The target is a DUF1795 domain-containing protein from unclassified Lachnospiraceae.

Target sequence: MEYRKKFGTYDFPDQFLEIELEDIDVALYAPPSEKTEENFSNITVSYRENPYRQMEHKIFKNAILKQLKDKEKLFVDPQLSGFGKFVGKGIPMYQFEIKESNGVVTRQCYLVGEKRHCLFQETTYEADPVMDQALENAVASFQWGE

Starting minibinder: SDENLNDEEIEEAAKKLFKKLSGLPKKQGILFVSAMLKVFAIMPLSEKNISKIKVTLRAIEIFESQ

Modelled complex:
């Protein structure tokens, strides 16, 4: 299913529940849940303005990496890895994976634009290949709006 | 165009966030809100993002008190 936001468009599976959290400008995607079922995986999509030029995307990447290291207390004994590539029509994308000792895995995918970025953040407990694939397809299909 | 939220606006926004997620089990709601904290706390470049951090932290407190 194609999701159309003011900042851009992306494909995401329609079996997931979307919850718009307007007060903090986040779209939350969660597995369809029965009240007796527990699934902690989610993806959040957020758009933020920033002072970075798109052509200087490596400077943006290093700023994020510094923040992740400076704010490591947000995570329990984190192990950090990451990579970068270009997606869609030449959009720089940086993915950081933070594995915590309690089994939580956070994957932050930053799509870099001109003085803006879109963040797709996946949170899983242990492995969730379905959600991992949804994340990969969403960032690969992303297009900036306007 | 909201650059800052005052304490009353933060409380109201946090209660709204909690209400949207209150159909979820408490642990799941806390995990979702905690994930959002990581979204805003990494690169909190503006007062708008600082306000979102405060809203998120308050929502966690509301979830924990339930």
């Amino acid at each position: 299913m194609e999701y159309r936001k003011k900042f851009g468009t992306y494909d995401f599976p329609d079996q997931f529940l979307e919850i718009e959290l307007e007060d903090i400008d986040v779209a939350l995607y969660a597995p369809p849940s029965e009240k007796t079922e527990e699934n902690f995986s989610n993806i959040t999509v957020s758009y933020r303005e920033n002072p970075y030029r798109q052509m200087e995307h490596k400077i943006f990447k290093n700023a994020i990496l510094k923040q992740l290291k400076d704010k490591e207390k947000l995570f329990v004994d984190p192990q950090l890895s990451g990579f970068g590539k270009f997606v869609g029509k030449g959009i720089p994308m940086y993915q950081f994976e933070i594995k915590e000792s309690n089994g939580v895995v956070t994957r932050q995918c930053y799509l870099v634009g001109e003085k803006r970025h879109c963040l797709f953040q996946e949170t899983t407990y242990e492995a969730d290949p379905v959600m991992d694939q949804a994340l990969e397809n969403a960032v690969a299909s992303f297009q900036w709006g306007e | 165009s909201d650059e800052n939220l005052n304490d009353e606006e933060i409380e109201e926004a946090a209660k709204k966030l909690f209400k949207k997620l209150s159909g979820l089990p408490k642990k799941q709601g806390i995990l979702f809100v905690s994930a959002m904290l990581k979204v805003f706390a990494i690169m909190p470049l503006s007062e708008k993002n600082i306000s979102k951090i405060k809203v998120t932290l308050r929502a966690i407190e509301i979830f924990e008190s339930q």

Nothing here has been measured: every structure and outcome comes from a computational prediction.

The first candidate swaps F to Q at position 40, in the binder's second helix, where the ring rests against target I24 and V26. The calculation strongly disfavors it. Q40 only grazes target I24, V26 and R48, and binder K16 and Q28 lose their contacts with target D23 and N39. A polar amide is probably a poor cover for this hydrophobic patch.

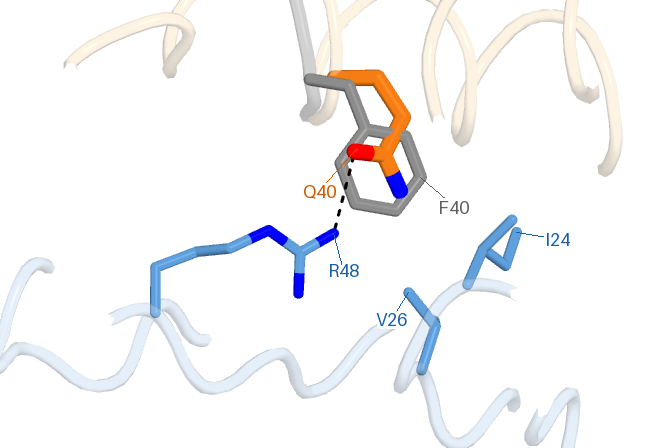
F to Q at position 40, with the old side chain in gray, the new one in orange and target I24, V26 and R48 in blue. The close-ups each come from a single predicted structure, whose polar contacts are dashed; some don't hold up in repeat predictions, and the text doesn't count them.

Next is S to K at position 34, a second-helix site with no lasting contact with the target. This comes out ahead in the prediction and becomes the parent sequence. K34 has no steady partner either, but binder K27 now meets target F40 and binder L31 reaches target Y125. The benefit may be indirect, perhaps because lysine suits a helix better than serine does.

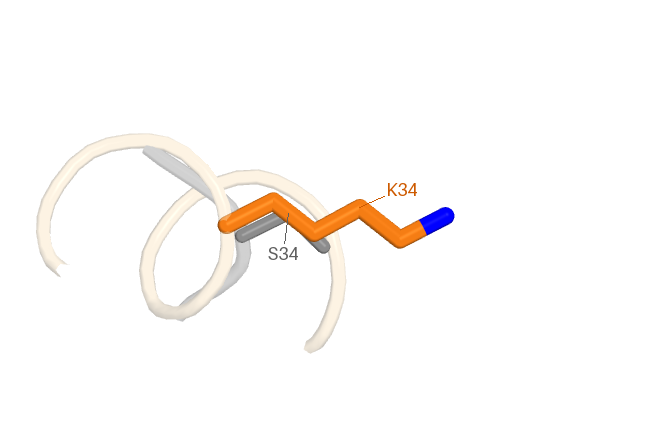
S to K at position 34, with no target residue near enough to draw.

Earlier in that helix, Q to E at position 28 alters a residue lying against target F40. The swap is predicted to destabilize the complex severely. E28 finds no steady partner, the binder shifts, and the contacts just gained by binder K27 and L31 disappear. A negative charge may be unwelcome beside a target loop that carries E37 and E38.

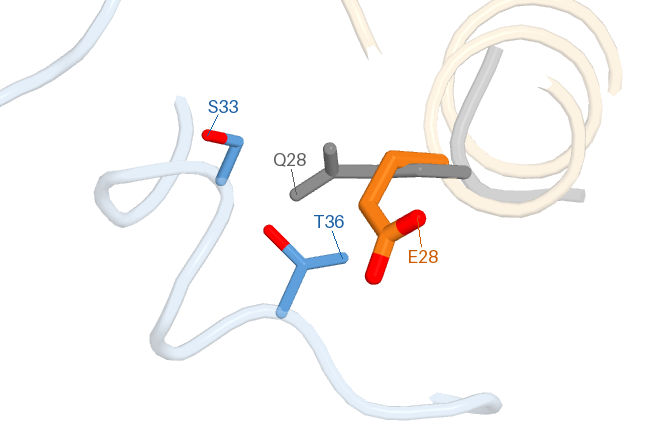
Q to E at position 28 near target S33 and T36, with the old binder overlaid on the new pose.

In the first helix, K to W at position 20 replaces a lysine that touches target I19 and L21, hydrogen-bonds to the backbone of target E20 and forms a salt bridge with target E22. The candidate falls far behind in the prediction. It cannot be placed on the target with confidence, so its contacts are unknown. Plausibly, a bulky neutral ring cannot stand in for a flexible cation along this acidic stretch.

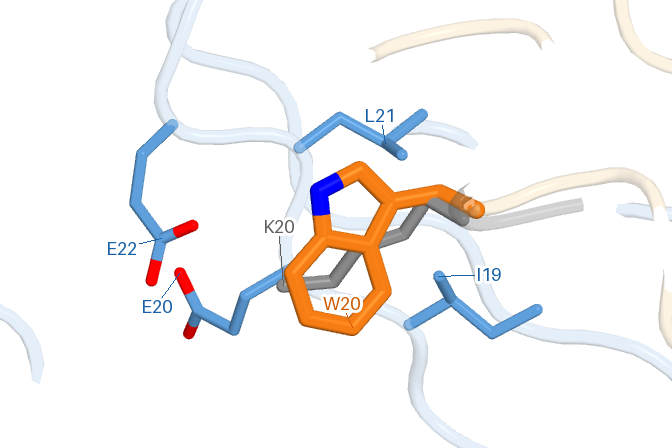
K to W at position 20, with the variant overlaid on the earlier pose beside target I19, E20, L21 and E22.

Back in the second helix, K to H at position 38 changes a residue that leans on target F75 and pairs with the charge of target E100. This is heavily disfavored by the calculation. H38 contacts target L74 and F75 and hydrogen-bonds to the L74 backbone, but the salt bridge is gone, and binder L31 trades target Y125 for T123. The rigid ring may fit this site too awkwardly to repay what is lost.

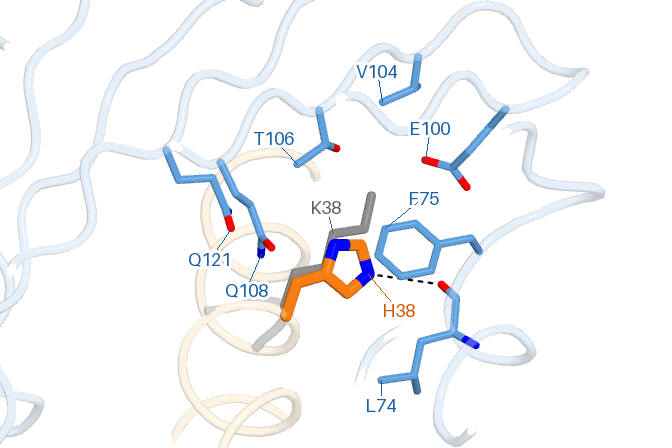
K to H at position 38, with target residues including L74, F75 and E100.

A to K at position 41 lengthens a small side chain that sits against target L74 near the end of the second helix. It comes out behind in the prediction. The backbone of K41 hydrogen-bonds to target K71, but the pose moves and binder K27 and Q28 both leave target F40. Fitting a long cation so near a target lysine may be what displaces the binder.

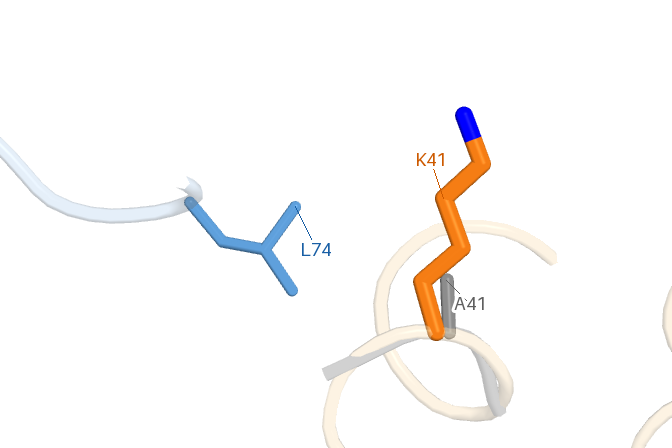
A to K at position 41 beside target L74, with the old binder overlaid on the new pose.

Next door, I to M at position 42 changes a residue in contact with target I64 and Q67. The predicted result is a much less stable complex. M42 lies against target Q67, L68 and K71, while binder Q28, L31 and L45 lose target F40, Y125 and N50, respectively. Both side chains are hydrophobic, so the compact, branched shape of isoleucine probably matters for seating the binder.

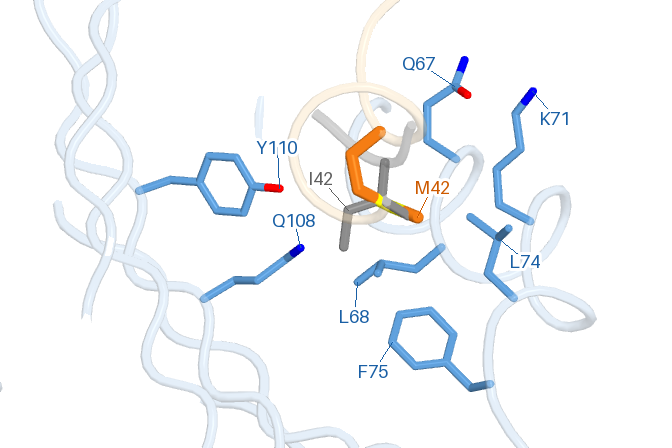
I to M at position 42, with target residues including Q67, L68 and K71.

K to H at position 27 acts near the start of the second helix, where lysine lies along target F40. The calculation puts this far behind the parent sequence. H27 touches target T36 instead, the binder moves, and binder L17 and K20 come away from target I24 and L21. The cost seems to lie in that wider rearrangement, though the contacts don't show why histidine causes it.

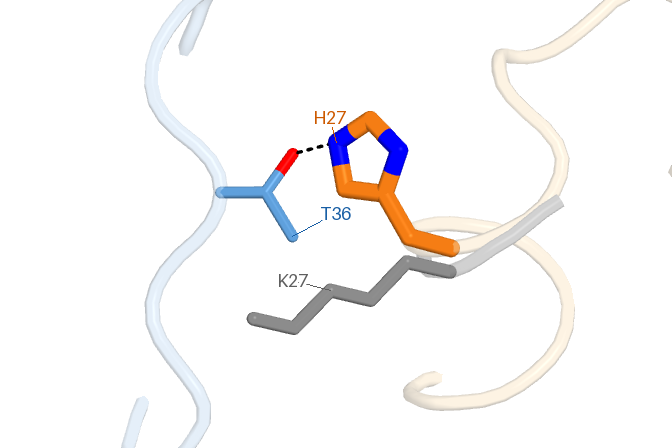
K to H at position 27 near target T36, with the old binder overlaid on the new pose.

In the loop after the second helix, M to D at position 43 replaces a residue that only brushes target R48 and A63. The swap is predicted to stabilize the complex, and it joins K34 in the parent sequence. D43 forms a salt bridge with target R48. Nearby, binder A41 meets target K71, binder P44 meets target I64, and binder S46 hydrogen-bonds to target Q67. Turning an underused hydrophobic residue into a charge partner likely anchors the whole loop.

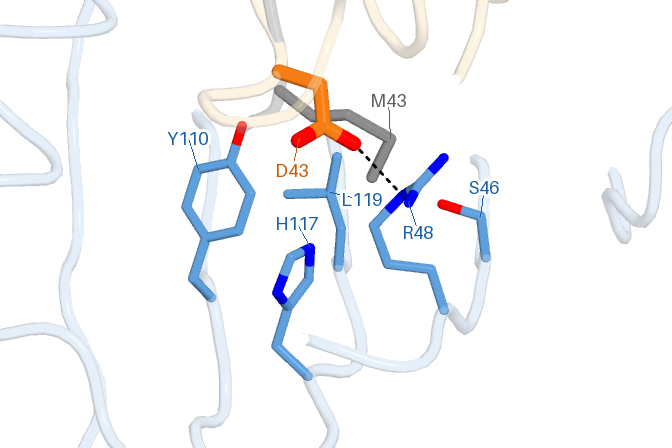
M to D at position 43, with target S46, R48, Y110, H117 and L119.

F to M at position 32 removes a second-helix ring that touches target L28, A30, F40 and N42. The prediction is about level, so the parent sequence stays. M32 keeps these contacts except the one with target F40, suggesting that a flexible hydrophobic chain can do most of the ring's job.

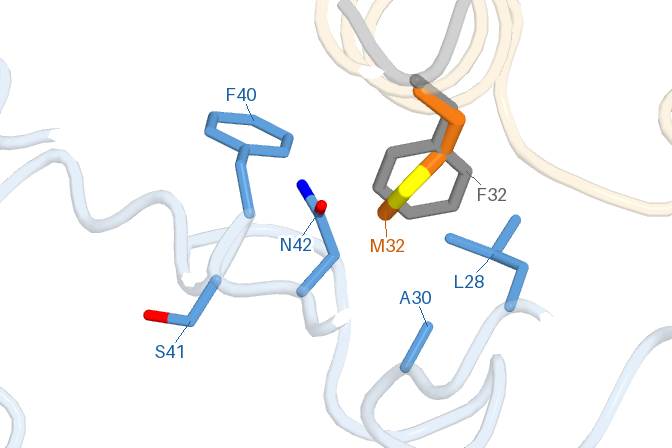
F to M at position 32, with target L28, A30, F40, S41 and N42.

L to N at position 45 changes a loop residue resting on target N50 and Y52. The calculation has no real preference, and leucine is retained. N45 only skims target E49, N50 and P51, and binder K20 loses its salt bridge, while binder L24 gains target I19 and binder P25 gains target T36 and E37. These gains and losses may roughly cancel.

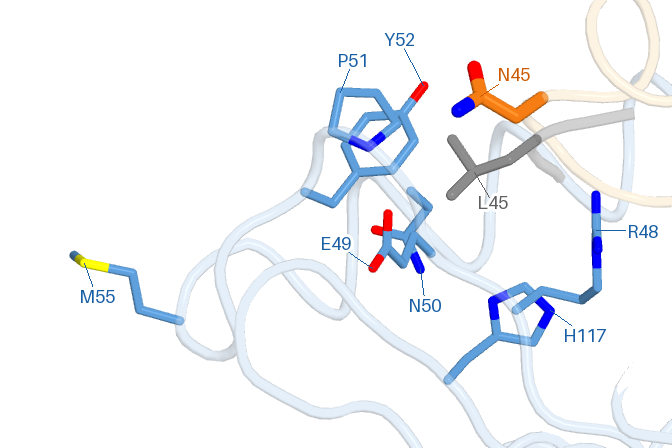
L to N at position 45, with target residues including E49, N50, P51 and Y52.

Another candidate swaps K to L at position 27, replacing the lysine that lies along target F40. It comes out about even in the prediction and is not carried forward. L27 keeps the same contact, which suggests that lysine contributes its hydrocarbon stem here more than its charge.

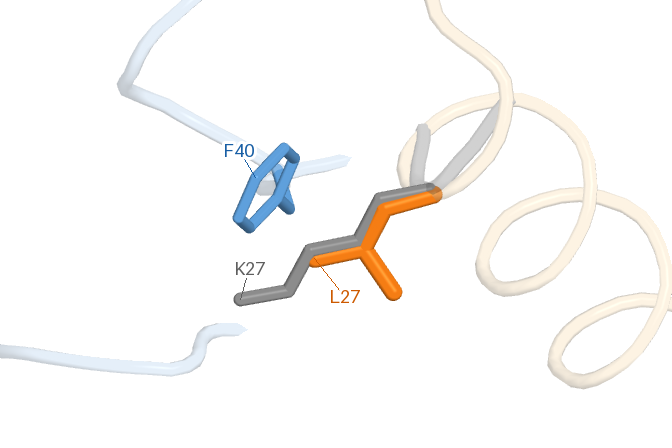
K to L at position 27, beside target F40.

P to E at position 44 alters a loop residue nestled among target F60, A63, I64 and Y110. This is predicted to destabilize the complex greatly. E44 leaves that pocket for a salt bridge with target K71, the pose shifts, and binder L31, M36 and L37 lose target Y125, L21 and L74, respectively. The new charge pair apparently cannot replace proline's hydrophobic fit, or perhaps its stiffening of the loop.

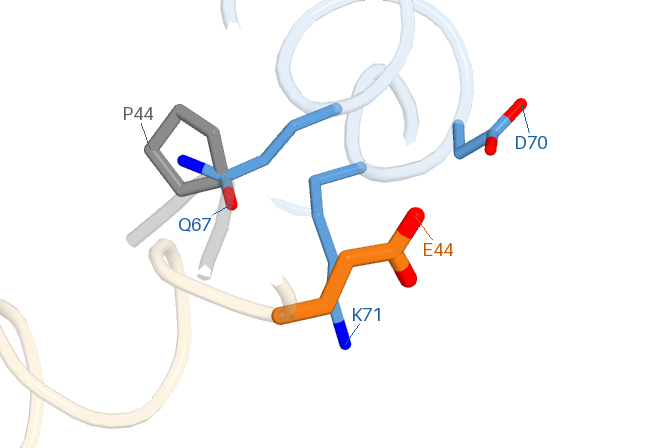
P to E at position 44 near target Q67, D70 and K71, with the old binder overlaid on the new pose.

At the start of the third helix, S to T at position 46 changes a residue hydrogen-bonded to target Q67. The calculation neither favors nor disfavors it appreciably, so serine stays. T46 has no steady partner, binder A13 gains target D23, and binder P44 trades target I64 for M55. The hydrogen bond appears dispensable.

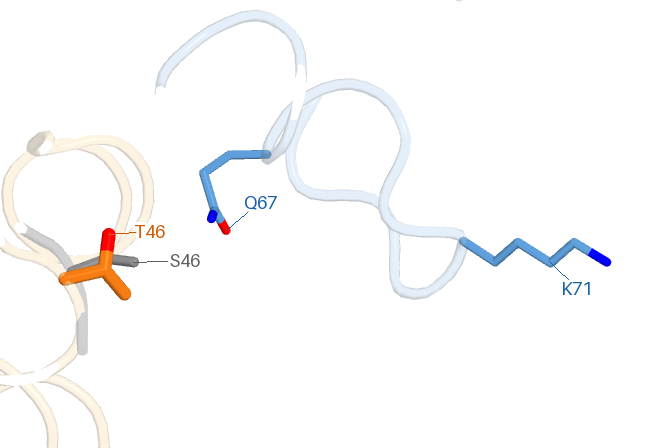
S to T at position 46, with target Q67 and K71.

K to E at position 27 reverses the charge of the side chain lying along target F40. Predicted stability hardly changes, and the parent sequence is kept. E27 still touches target F40, although binder L37, A41 and I42 lose some contacts. Lysine, leucine and glutamate all seem able to supply the surface needed here. Histidine did not, but it was tried before D43 was present.

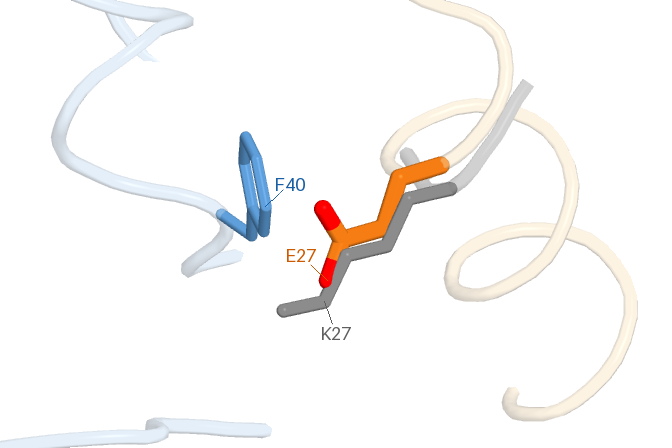
K to E at position 27, beside target F40.

K to A at position 38 trims away the side chain that contacts target F75 and forms the salt bridge with target E100. The calculation favors this candidate, making it the parent sequence. A38 still touches target F75, and its backbone hydrogen-bonds to target Q108. The binder resettles: its L24 and P25 reach target Y29 and F40, while its L17 leaves target L21 and I24. Alanine and histidine both give up the salt bridge, so small size may be what permits a better seating, with the caveat that the two swaps were made in different parent sequences.

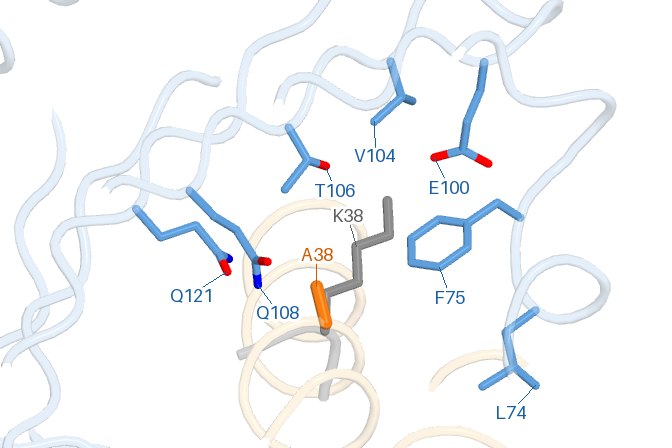
K to A at position 38, with target residues including F75, E100 and Q108.

K to R at position 20 changes a residue that, in this new pose, touches target E20 and hydrogen-bonds to its backbone. The prediction is essentially a tie, so lysine remains. R20 keeps both interactions and adds a salt bridge with target E20, and binder L21 gains target L21. Either long cation seems to serve, and the contacts don't explain why the additions bring no gain.

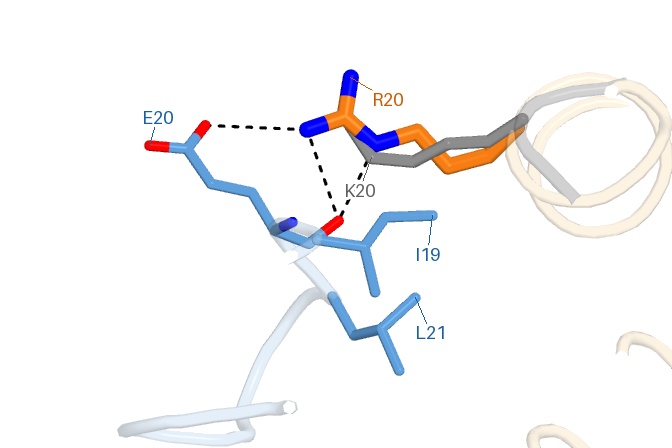
K to R at position 20, with target I19, E20 and L21.

The best design overall carries S to K at position 34, M to D at position 43 and K to A at position 38. It comes out far ahead of the start in the prediction, with a confidently modelled interface.

Final sequence: SDENLNDEEIEEAAKKLFKKLSGLPKKQGILFVKAMLAVFAIDPLSEKNISKIKVTLRAIEIFESQ

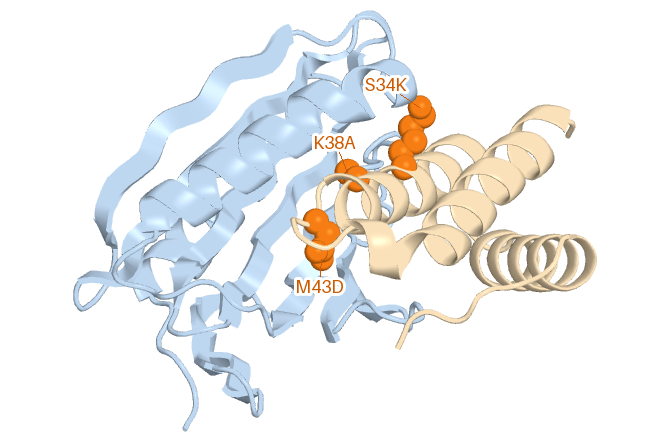
The final complex, with the target in pale blue, the binder in pale orange and the side chains that differ from the start as orange spheres.

Against this target, the predictions favor a largely hydrophobic second helix followed by a well-anchored loop. Binder L31 lies among target F40, V104 and Y125, while binder M36, V39 and F40 gather around target I24. Binder I42 fits against target Q67, L68, K71 and F75, and binder P44 sits among target Y52, F60, I64 and H117. The calculation prefers phenylalanine at binder position 40, isoleucine at 42 and proline at 44 to the alternatives tried, and accepts phenylalanine or methionine at 32.

Around that core, the predictions favor alanine at binder positions 38 and 41, an acid at 43 to pair with target R48, and a long cation at 20 beside target E20. Lysine at binder position 34 appears to help indirectly. Binder positions 45 and 46 tolerate the swaps tried, as does 27 when its contact with target F40 survives. The binder changes to avoid, by these predictions, are polar or charged replacements at 40 and 44, an acid at 28, tryptophan at 20, histidine at 27 or 38, lysine at 41 and methionine at 42.